A binder to the HicA family addiction module toxin from the Parcubacteria group faces a chemically mixed site. Helices and strands present greasy side chains beside hydroxyls, a histidine and charges of both signs. The problem is to cover the nonpolar surface without stranding the polar groups that give up their water.

Target sequence: MPRFGRKVFSGEETVKILVKHFGFETVKTKGSHVKCRKEVDGRRITTIVPQHKELAPGTFLSALDLAEVTKEKFLIVANKKRK

Starting nanobody: DVQLQASGGGSVQAGGSLRLSCVASQNPFSDGGMGWYRQVPGSQRERVALIFLDLIIYAGSVEGRFTISRDNAKNSIYLQMNNLKPEDSAVYYCRALTAYEYWGQGTQVTVSS

Folding the sequences together gives this model.
């Protein structure tokens, strides 16, 4: 269970975790947004992550929803020491 | 609290068009995405369309027929549904994907053969 006060993720961290642990690859785009894409059984999953130093909560959740990655699974991987 | 109000549903013949609206009580776009979902009785809600930053995603079954858009001045998103099919019949809901998730009230769409 996430608790109040846990670390806010950067765009760079979020992209890194999606690529390393959830099978995404980056697609180069112009500007400050990074598009991430993976293929699952012929279906393409795409999300977009702004490269802010701190992602606003709605931005973070929207990026994960588009990635079809639950917040719980993402946090388990991101918080290997857990809390 | 942001409240969501979906409207614009109705009955149409196959091949017809409808435009759904979702009005938020406050600006829903400050840091998150918004989208349309639909549900038929006995099934889970499925995502139909979502807009987030400059990315728009459609379900494969509606791509090319449906268009999501937003109007920041009116705190609204819209779903233009063209070339409607009987399988598009469902209750349509709108949703804001912020830290304070908000669901709209549903609006019924019924498409007759």
């Amino acid at each position: 269970m996430p608790r109040f006060g846990r670390k806010v993720f950067s765009g760079e961290e979020t992209v890194k975790i999606l690529v390393k642990h959830f099978g995404f690859e980056t697609v180069k785009t112009k500007g400050s947004h990074v598009k991430c894409r993976k293929e699952v059984d012929g279906r393409r999953i795409t999300t977009i992550v702004p490269q802010h130093k701190e992602l606003a909560p709605g931005t973070f959740l929207s990026a994960l929803d588009l990635a079809e990655v639950t917040k719980e699974k993402f946090l388990i991987v991101a918080n290997k020491k857990r809390k | 609290d942001v409240q969501l109000q979906a409207s614009g549903g109705g009955s149409v013949q196959a091949g017809g068009s409808l435009r759904l609206s979702c009005v938020a009580s406050q600006n829903p776009f400050s840091d998150g995405g918004m989208g349309w979902y639909r549900q038929v009785p006995g099934s889970q809600r499925e995502r139909v369309a979502l807009i987030f930053l400059d990315l728009i995603i459609y379900a494969g079954s509606v791509e090319g027929r449906f268009t999501i858009s937003r109007d920041n001045a009116k705190n609204s998103i819209y779903l233009q549904m063209n070339n409607l099919k009987p399988e598009d019949s469902a209750v349509y809901y709108c949703r804001a994907l912020t830290a304070y998730e908000y669901w709209g009230q549903g609006t019924q769409v019924t498409v007759s053969s």

Residues are numbered sequentially along each chain, without antibody conventions. All structures and outcomes here were computed, and none was measured.

Initially, the binder's CDR2 lay across the target's strands (H33, T46 to I48) and helical face (T59 to L66). CDR1 met target A56 to S62, while framework R47 and CDR3 reached target D65. Each candidate carried one substitution and was compared with the baseline, the best design up to then.

## Candidate 1: D54→E

The D54→E variant was predicted to be a better binder than the starting design. In CDR2, aspartate had only hydrogen-bonded to target H33. Glutamate kept that bond and also rested against target H33 and I48, so its extra methylene probably added useful surface contact. E54 entered the baseline.

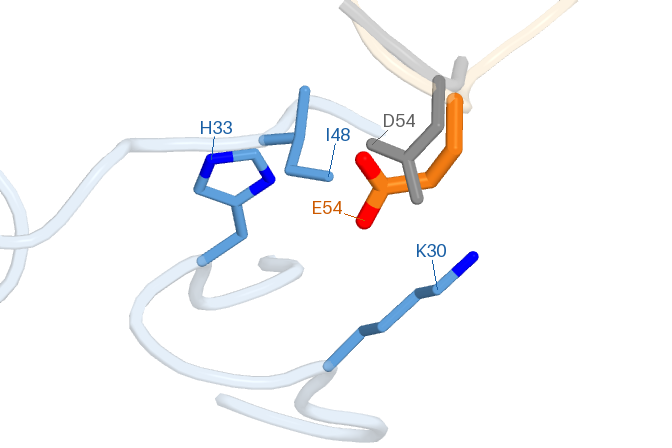
D54→E near target K30, H33 and I48, with the old side chain gray, the new one orange and target residues blue. Throughout, dashed lines are the polar contacts of just the one model drawn; the text follows the consensus of the predictions, so the two can differ.

## Candidate 2: F52→Y

Introducing F52→Y brought a decline in predicted binding. This CDR2 phenylalanine nestled among target I48, T59, S62, A63 and L66. Tyrosine retained those neighbours and hydrogen-bonded to the backbone of I48 and T59, but those bonds may not have repaid the cost of burying a hydroxyl. F52 stayed.

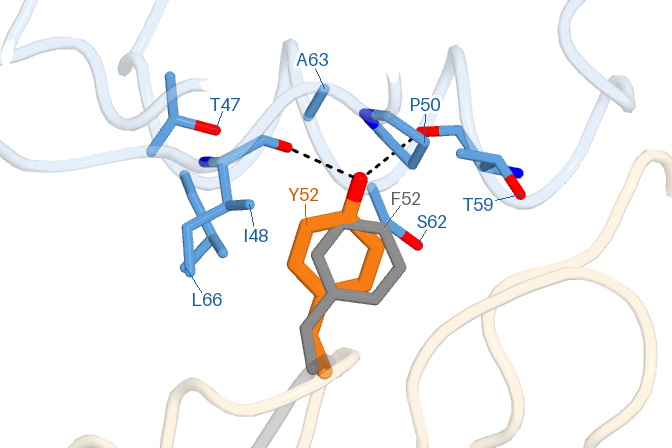
F52→Y among target I48, T59, S62, A63 and L66.

## Candidate 3: R95→K

With R95→K, the modelled complex was likely no tighter or looser than the baseline. The CDR3 arginine had only grazed target D65, whereas lysine formed a salt bridge with it. Exposed ion pairs compete with water, which may explain the lack of benefit. Arginine was kept.

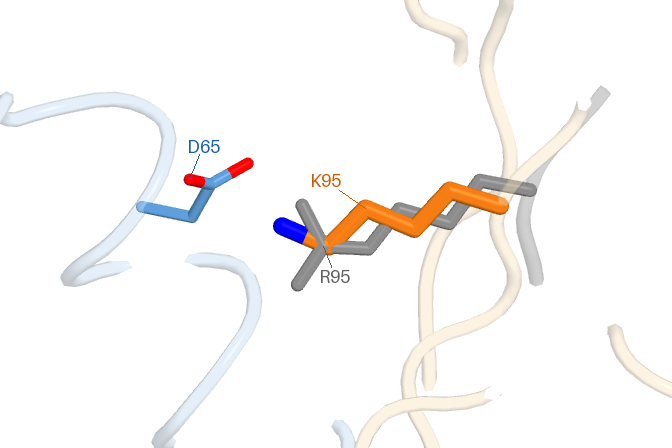
R95→K beside target D65.

## Candidate 4: F52→G

F52→G yielded a binder expected to grip far less firmly than the baseline, and no reliable bound arrangement emerged. Glycine offered nothing to replace the ring between target I48 and the helix, suggesting that this ring anchored the interface. It was discarded.

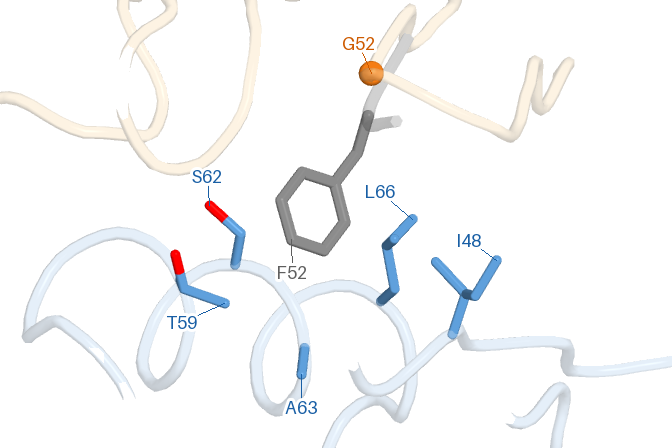
F52→G, laid onto the baseline pose, with target I48, T59, S62, A63 and L66.

## Candidate 5: L53→G

Once L53→G was in the sequence, predicted affinity was far lower. The CDR2 leucine had covered target H33, I48 and P50, and the variant could not be placed with confidence. Losing that nonpolar cover, perhaps along with a floppier loop, was the likely cause. L53 remained.

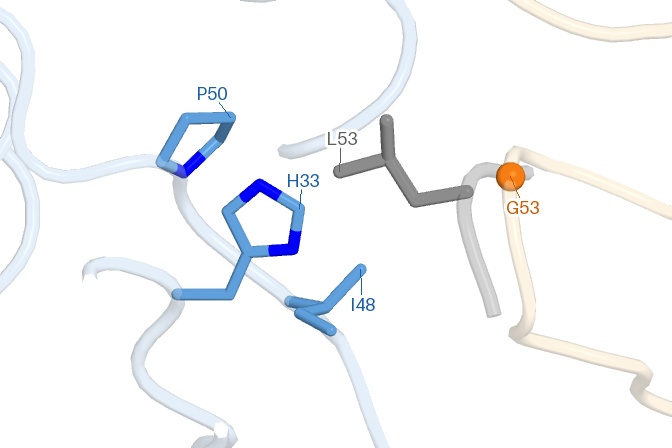
L53→G, laid onto the baseline pose, with target H33, I48 and P50.

## Candidate 6: L97→P

L97→P probably made no difference to binding, as computed. In CDR3, leucine had touched target S62 and D65; proline touched only S62, while binder D31 gained a hydrogen bond to the target's T59 backbone. These small changes may have cancelled, and the baseline stood.

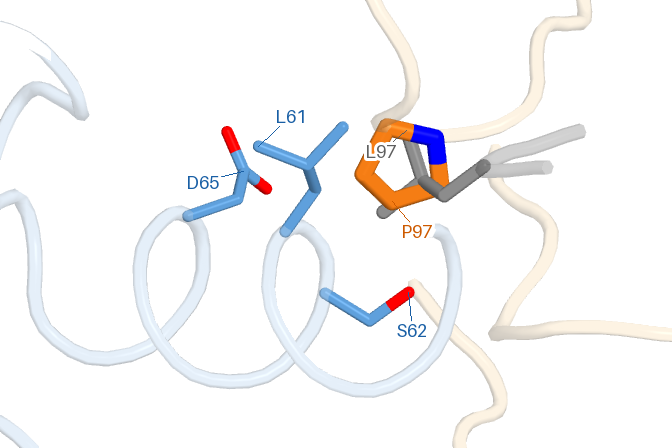
L97→P near target L61, S62 and D65.

## Candidate 7: F52→S

The F52→S variant was modelled as a far worse binder than the baseline and had no dependable pose. Serine was presumably too small and polar to fill the ring's space beside target I48, A63 and L66. It was dropped.

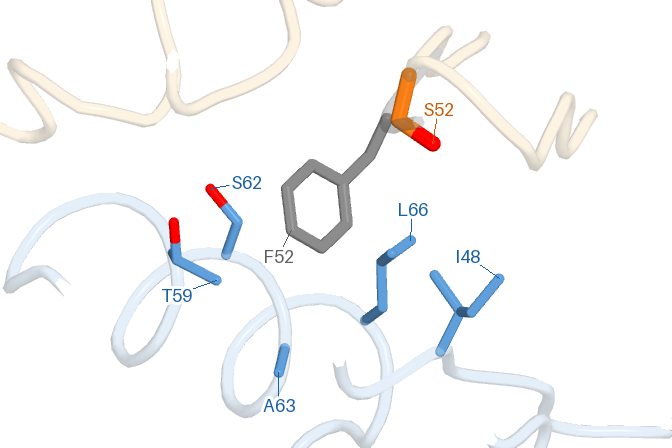
F52→S, laid onto the baseline pose, with target I48, T59, S62, A63 and L66.

## Candidate 8: D31→E

Making D31→E produced no real shift in predicted binding. The CDR1 aspartate had leaned on target G58 and hydrogen-bonded to its backbone. Glutamate touched target A56 instead, and its own backbone kept the bonds to T59. Elsewhere, binder L55 reached target L66 and binder A99 reached target P57. The exchange appeared even, so D31 stayed.

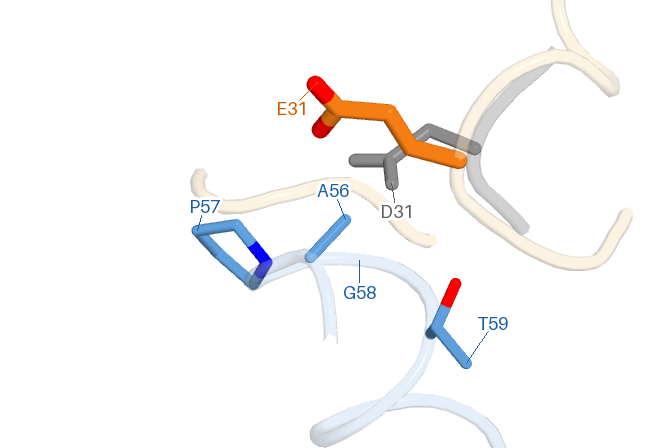
D31→E alongside target A56, P57, G58 and T59.

## Candidate 9: L55→Y

The computed complex bearing L55→Y was about as tight as the baseline. This CDR2 leucine had lain along target T46, T47 and I48; tyrosine contacted I48 and H33, hydrogen-bonding to the histidine. However, binder E54 lost its bond to H33, and binder F52 and L53 lost touch with I48. Tyrosine seemed to gain at its neighbours' expense and was not adopted.

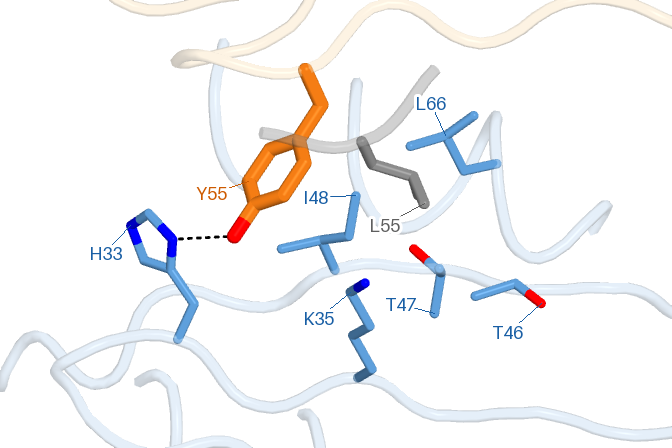
L55→Y near target H33, T46, T47 and I48.

## Candidate 10: L53→E

L53→E gave a binder predicted to hold the target much more weakly than the baseline, with no convincing pose. A carboxylate is costly to strip of water and probably suited the leucine's place against target H33, I48 and P50 poorly. Leucine was retained.

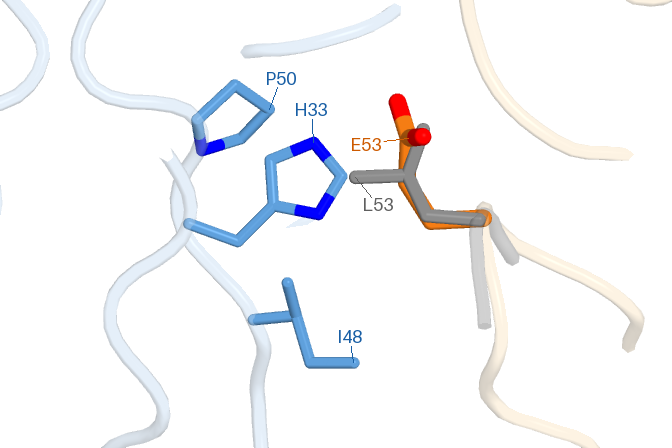
L53→E, laid onto the baseline pose, with target H33, I48 and P50.

## Candidate 11: F52→W

With F52→W in place, expected affinity fell. Tryptophan kept phenylalanine's helix contacts but traded nonpolar contact with target I48 for a hydrogen bond to its backbone. Binder D31 gained a bond to target H52, while binder G33 lost its backbone bond to target S62. The larger ring may have disturbed a close fit, and it was set aside.

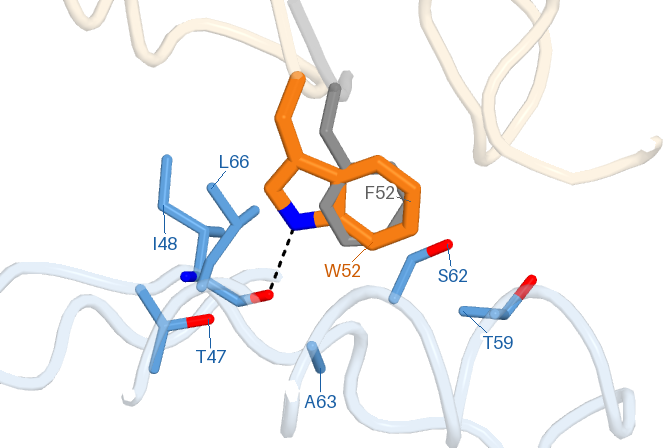
F52→W among target I48, T59, S62, A63 and L66.

## Candidate 12: E54→Q

E54→Q was predicted to impair binding. Glutamine still hydrogen-bonded to target H33 but lacked glutamate's close fit against H33 and I48. Since aspartate had the charge, glutamine had the length, and both fared worse, the position seemed to need the two together. E54 stayed.

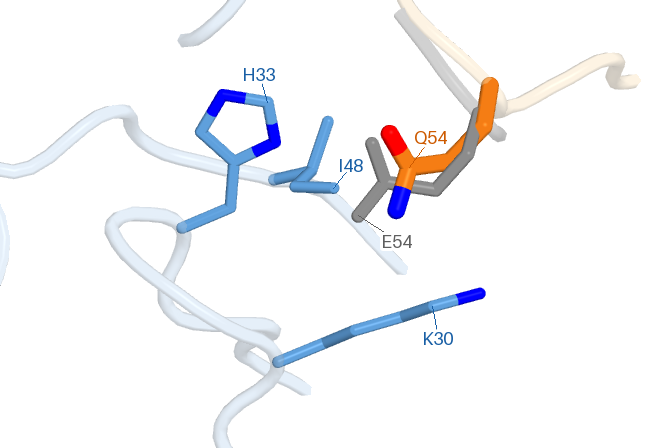
E54→Q near target K30, H33 and I48.

## Candidate 13: A99→E

The A99→E variant came out as a better binder than the baseline in the predictions. The CDR3 alanine had made no consistent contact, whereas glutamate reached target P57, and binder L97 now touched target L61. No salt bridge appeared, so the gain plausibly came from wider coverage of the helix. E99 was carried forward.

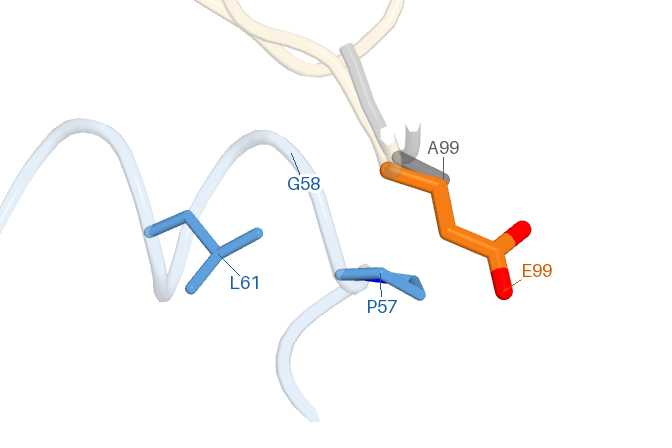
A99→E near target P57, G58 and L61.

## Candidate 14: G33→S

Introducing G33→S improved modelled binding. In CDR1, glycine had bonded to target S62 through its backbone alone; serine kept that bond and added one from its hydroxyl. Binder D31 also switched from its backbone to its side chain in bonding to target T59. A small polar group apparently complemented this part of the helix, and S33 joined the baseline.

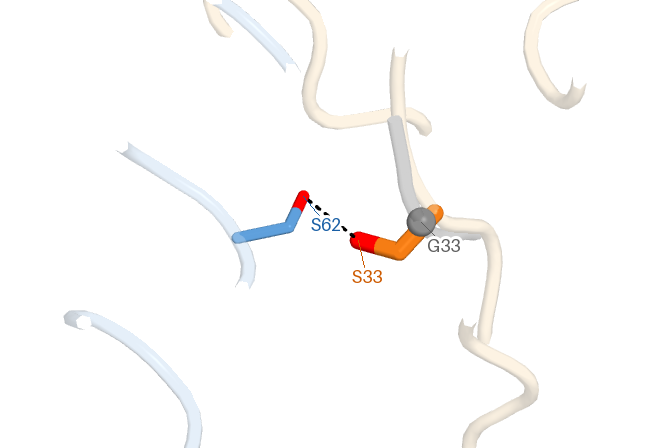
G33→S beside target S62.

## Candidate 15: L55→D

The predicted complex with L55→D was looser than the baseline. Aspartate formed a salt bridge with target K35 and still touched I48, but gave up leucine's contacts with T46 and T47. Binder E54 no longer rested on target H33 and I48, and binder S33 lost its backbone bond to target S62, although binder L97 gained contact there. The ion pair seemingly could not offset the losses, so L55 stayed.

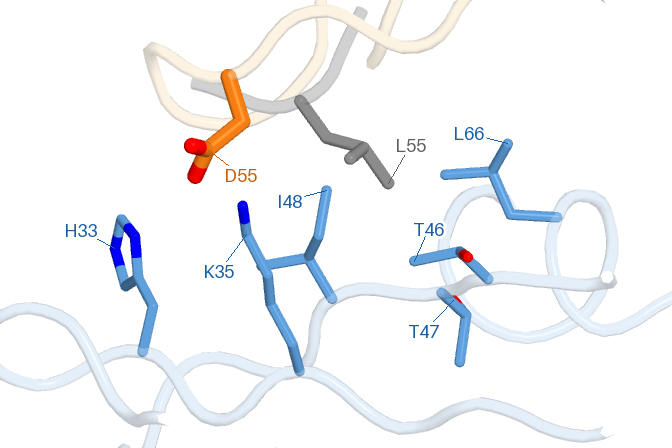
L55→D near target K35, T46, T47 and I48.

## Candidate 16: L50→I

L50→I yielded a binder computed to grip about as firmly as the baseline. Both isomers touched target L66 from CDR2, suggesting that the branch point mattered little. The baseline was unchanged.

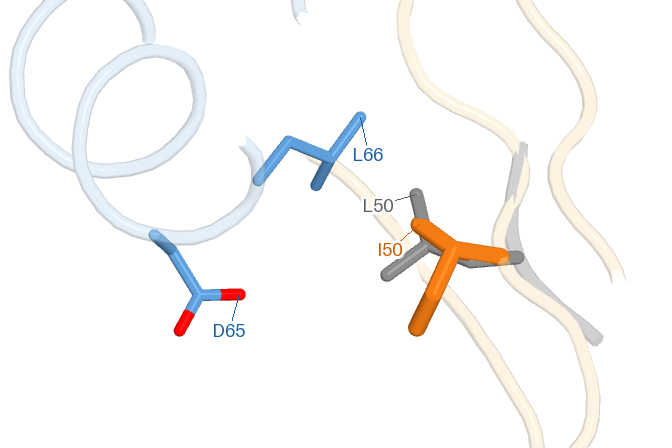
L50→I near target D65 and L66.

## Candidate 17: S33→P

Once S33→P was present, predicted affinity dropped sharply. Proline has neither a hydroxyl nor a backbone NH, and it merely touched target S62 where serine had hydrogen-bonded. Binder D31 gained contact with target T59 but lost its hold on A56 and G58, suggesting a distorted CDR1. S33 was kept.

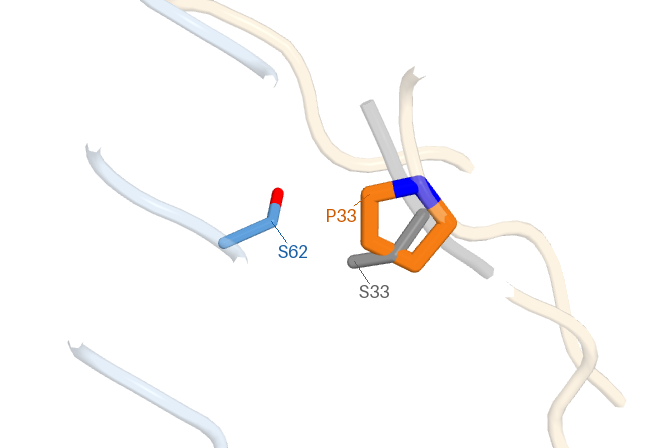
S33→P beside target S62.

## Candidate 18: L97→E

L97→E probably weakened binding, according to the model. Leucine had rested on target D65 and bonded through its backbone to target S62. Glutamate touched target L61 but brought its negative charge close to D65, and binder S33 lost its backbone bond to S62. Since uncharged proline had been tolerated, repulsion was a likely cause. L97 remained.

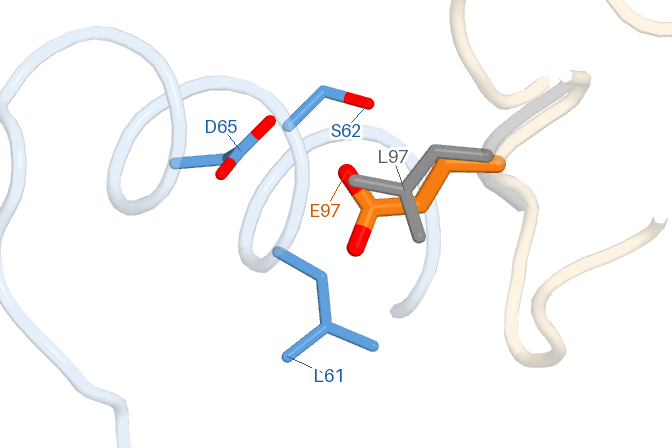
L97→E near target L61, S62 and D65.

## What the target wants

The best design combined D54→E, A99→E and G33→S. It had a confidently modelled interface and was predicted to bind far better than the starting nanobody.

Final sequence: DVQLQASGGGSVQAGGSLRLSCVASQNPFSDGSMGWYRQVPGSQRERVALIFLELIIYAGSVEGRFTISRDNAKNSIYLQMNNLKPEDSAVYYCRALTEYEYWGQGTQVTVSS

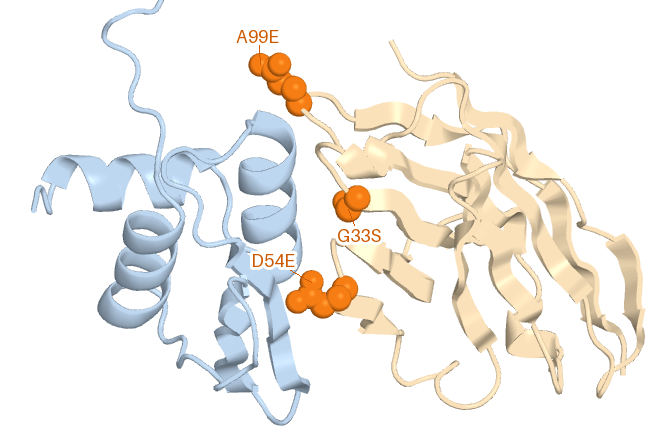
The final complex, with the target pale blue, the binder pale orange and side chains that differ from the start as orange spheres.

The predictions favored a nonpolar CDR2 core: phenylalanine at binder position 52, between target I48 and the helix, and leucine at 53, over target H33, I48 and P50. Binder position 50 accepted leucine or isoleucine, and 55 leucine or tyrosine. Around this core, they favored glutamate at 54 against target H33, glutamate at 99 reaching target P57, and serine at 33 bonding to target S62. Either acidic residue served at 31, and binder R47 and R95 paired with target D65 in the final model.

The predictions argued against shrinking 52 or 53, enlarging the ring at 52 or adding a hydroxyl to it, proline at 33, and acids at 53, 55 or 97. A new hydrogen bond or salt bridge was no guarantee of a gain; the favored substitutions added contact while leaving the nonpolar core intact.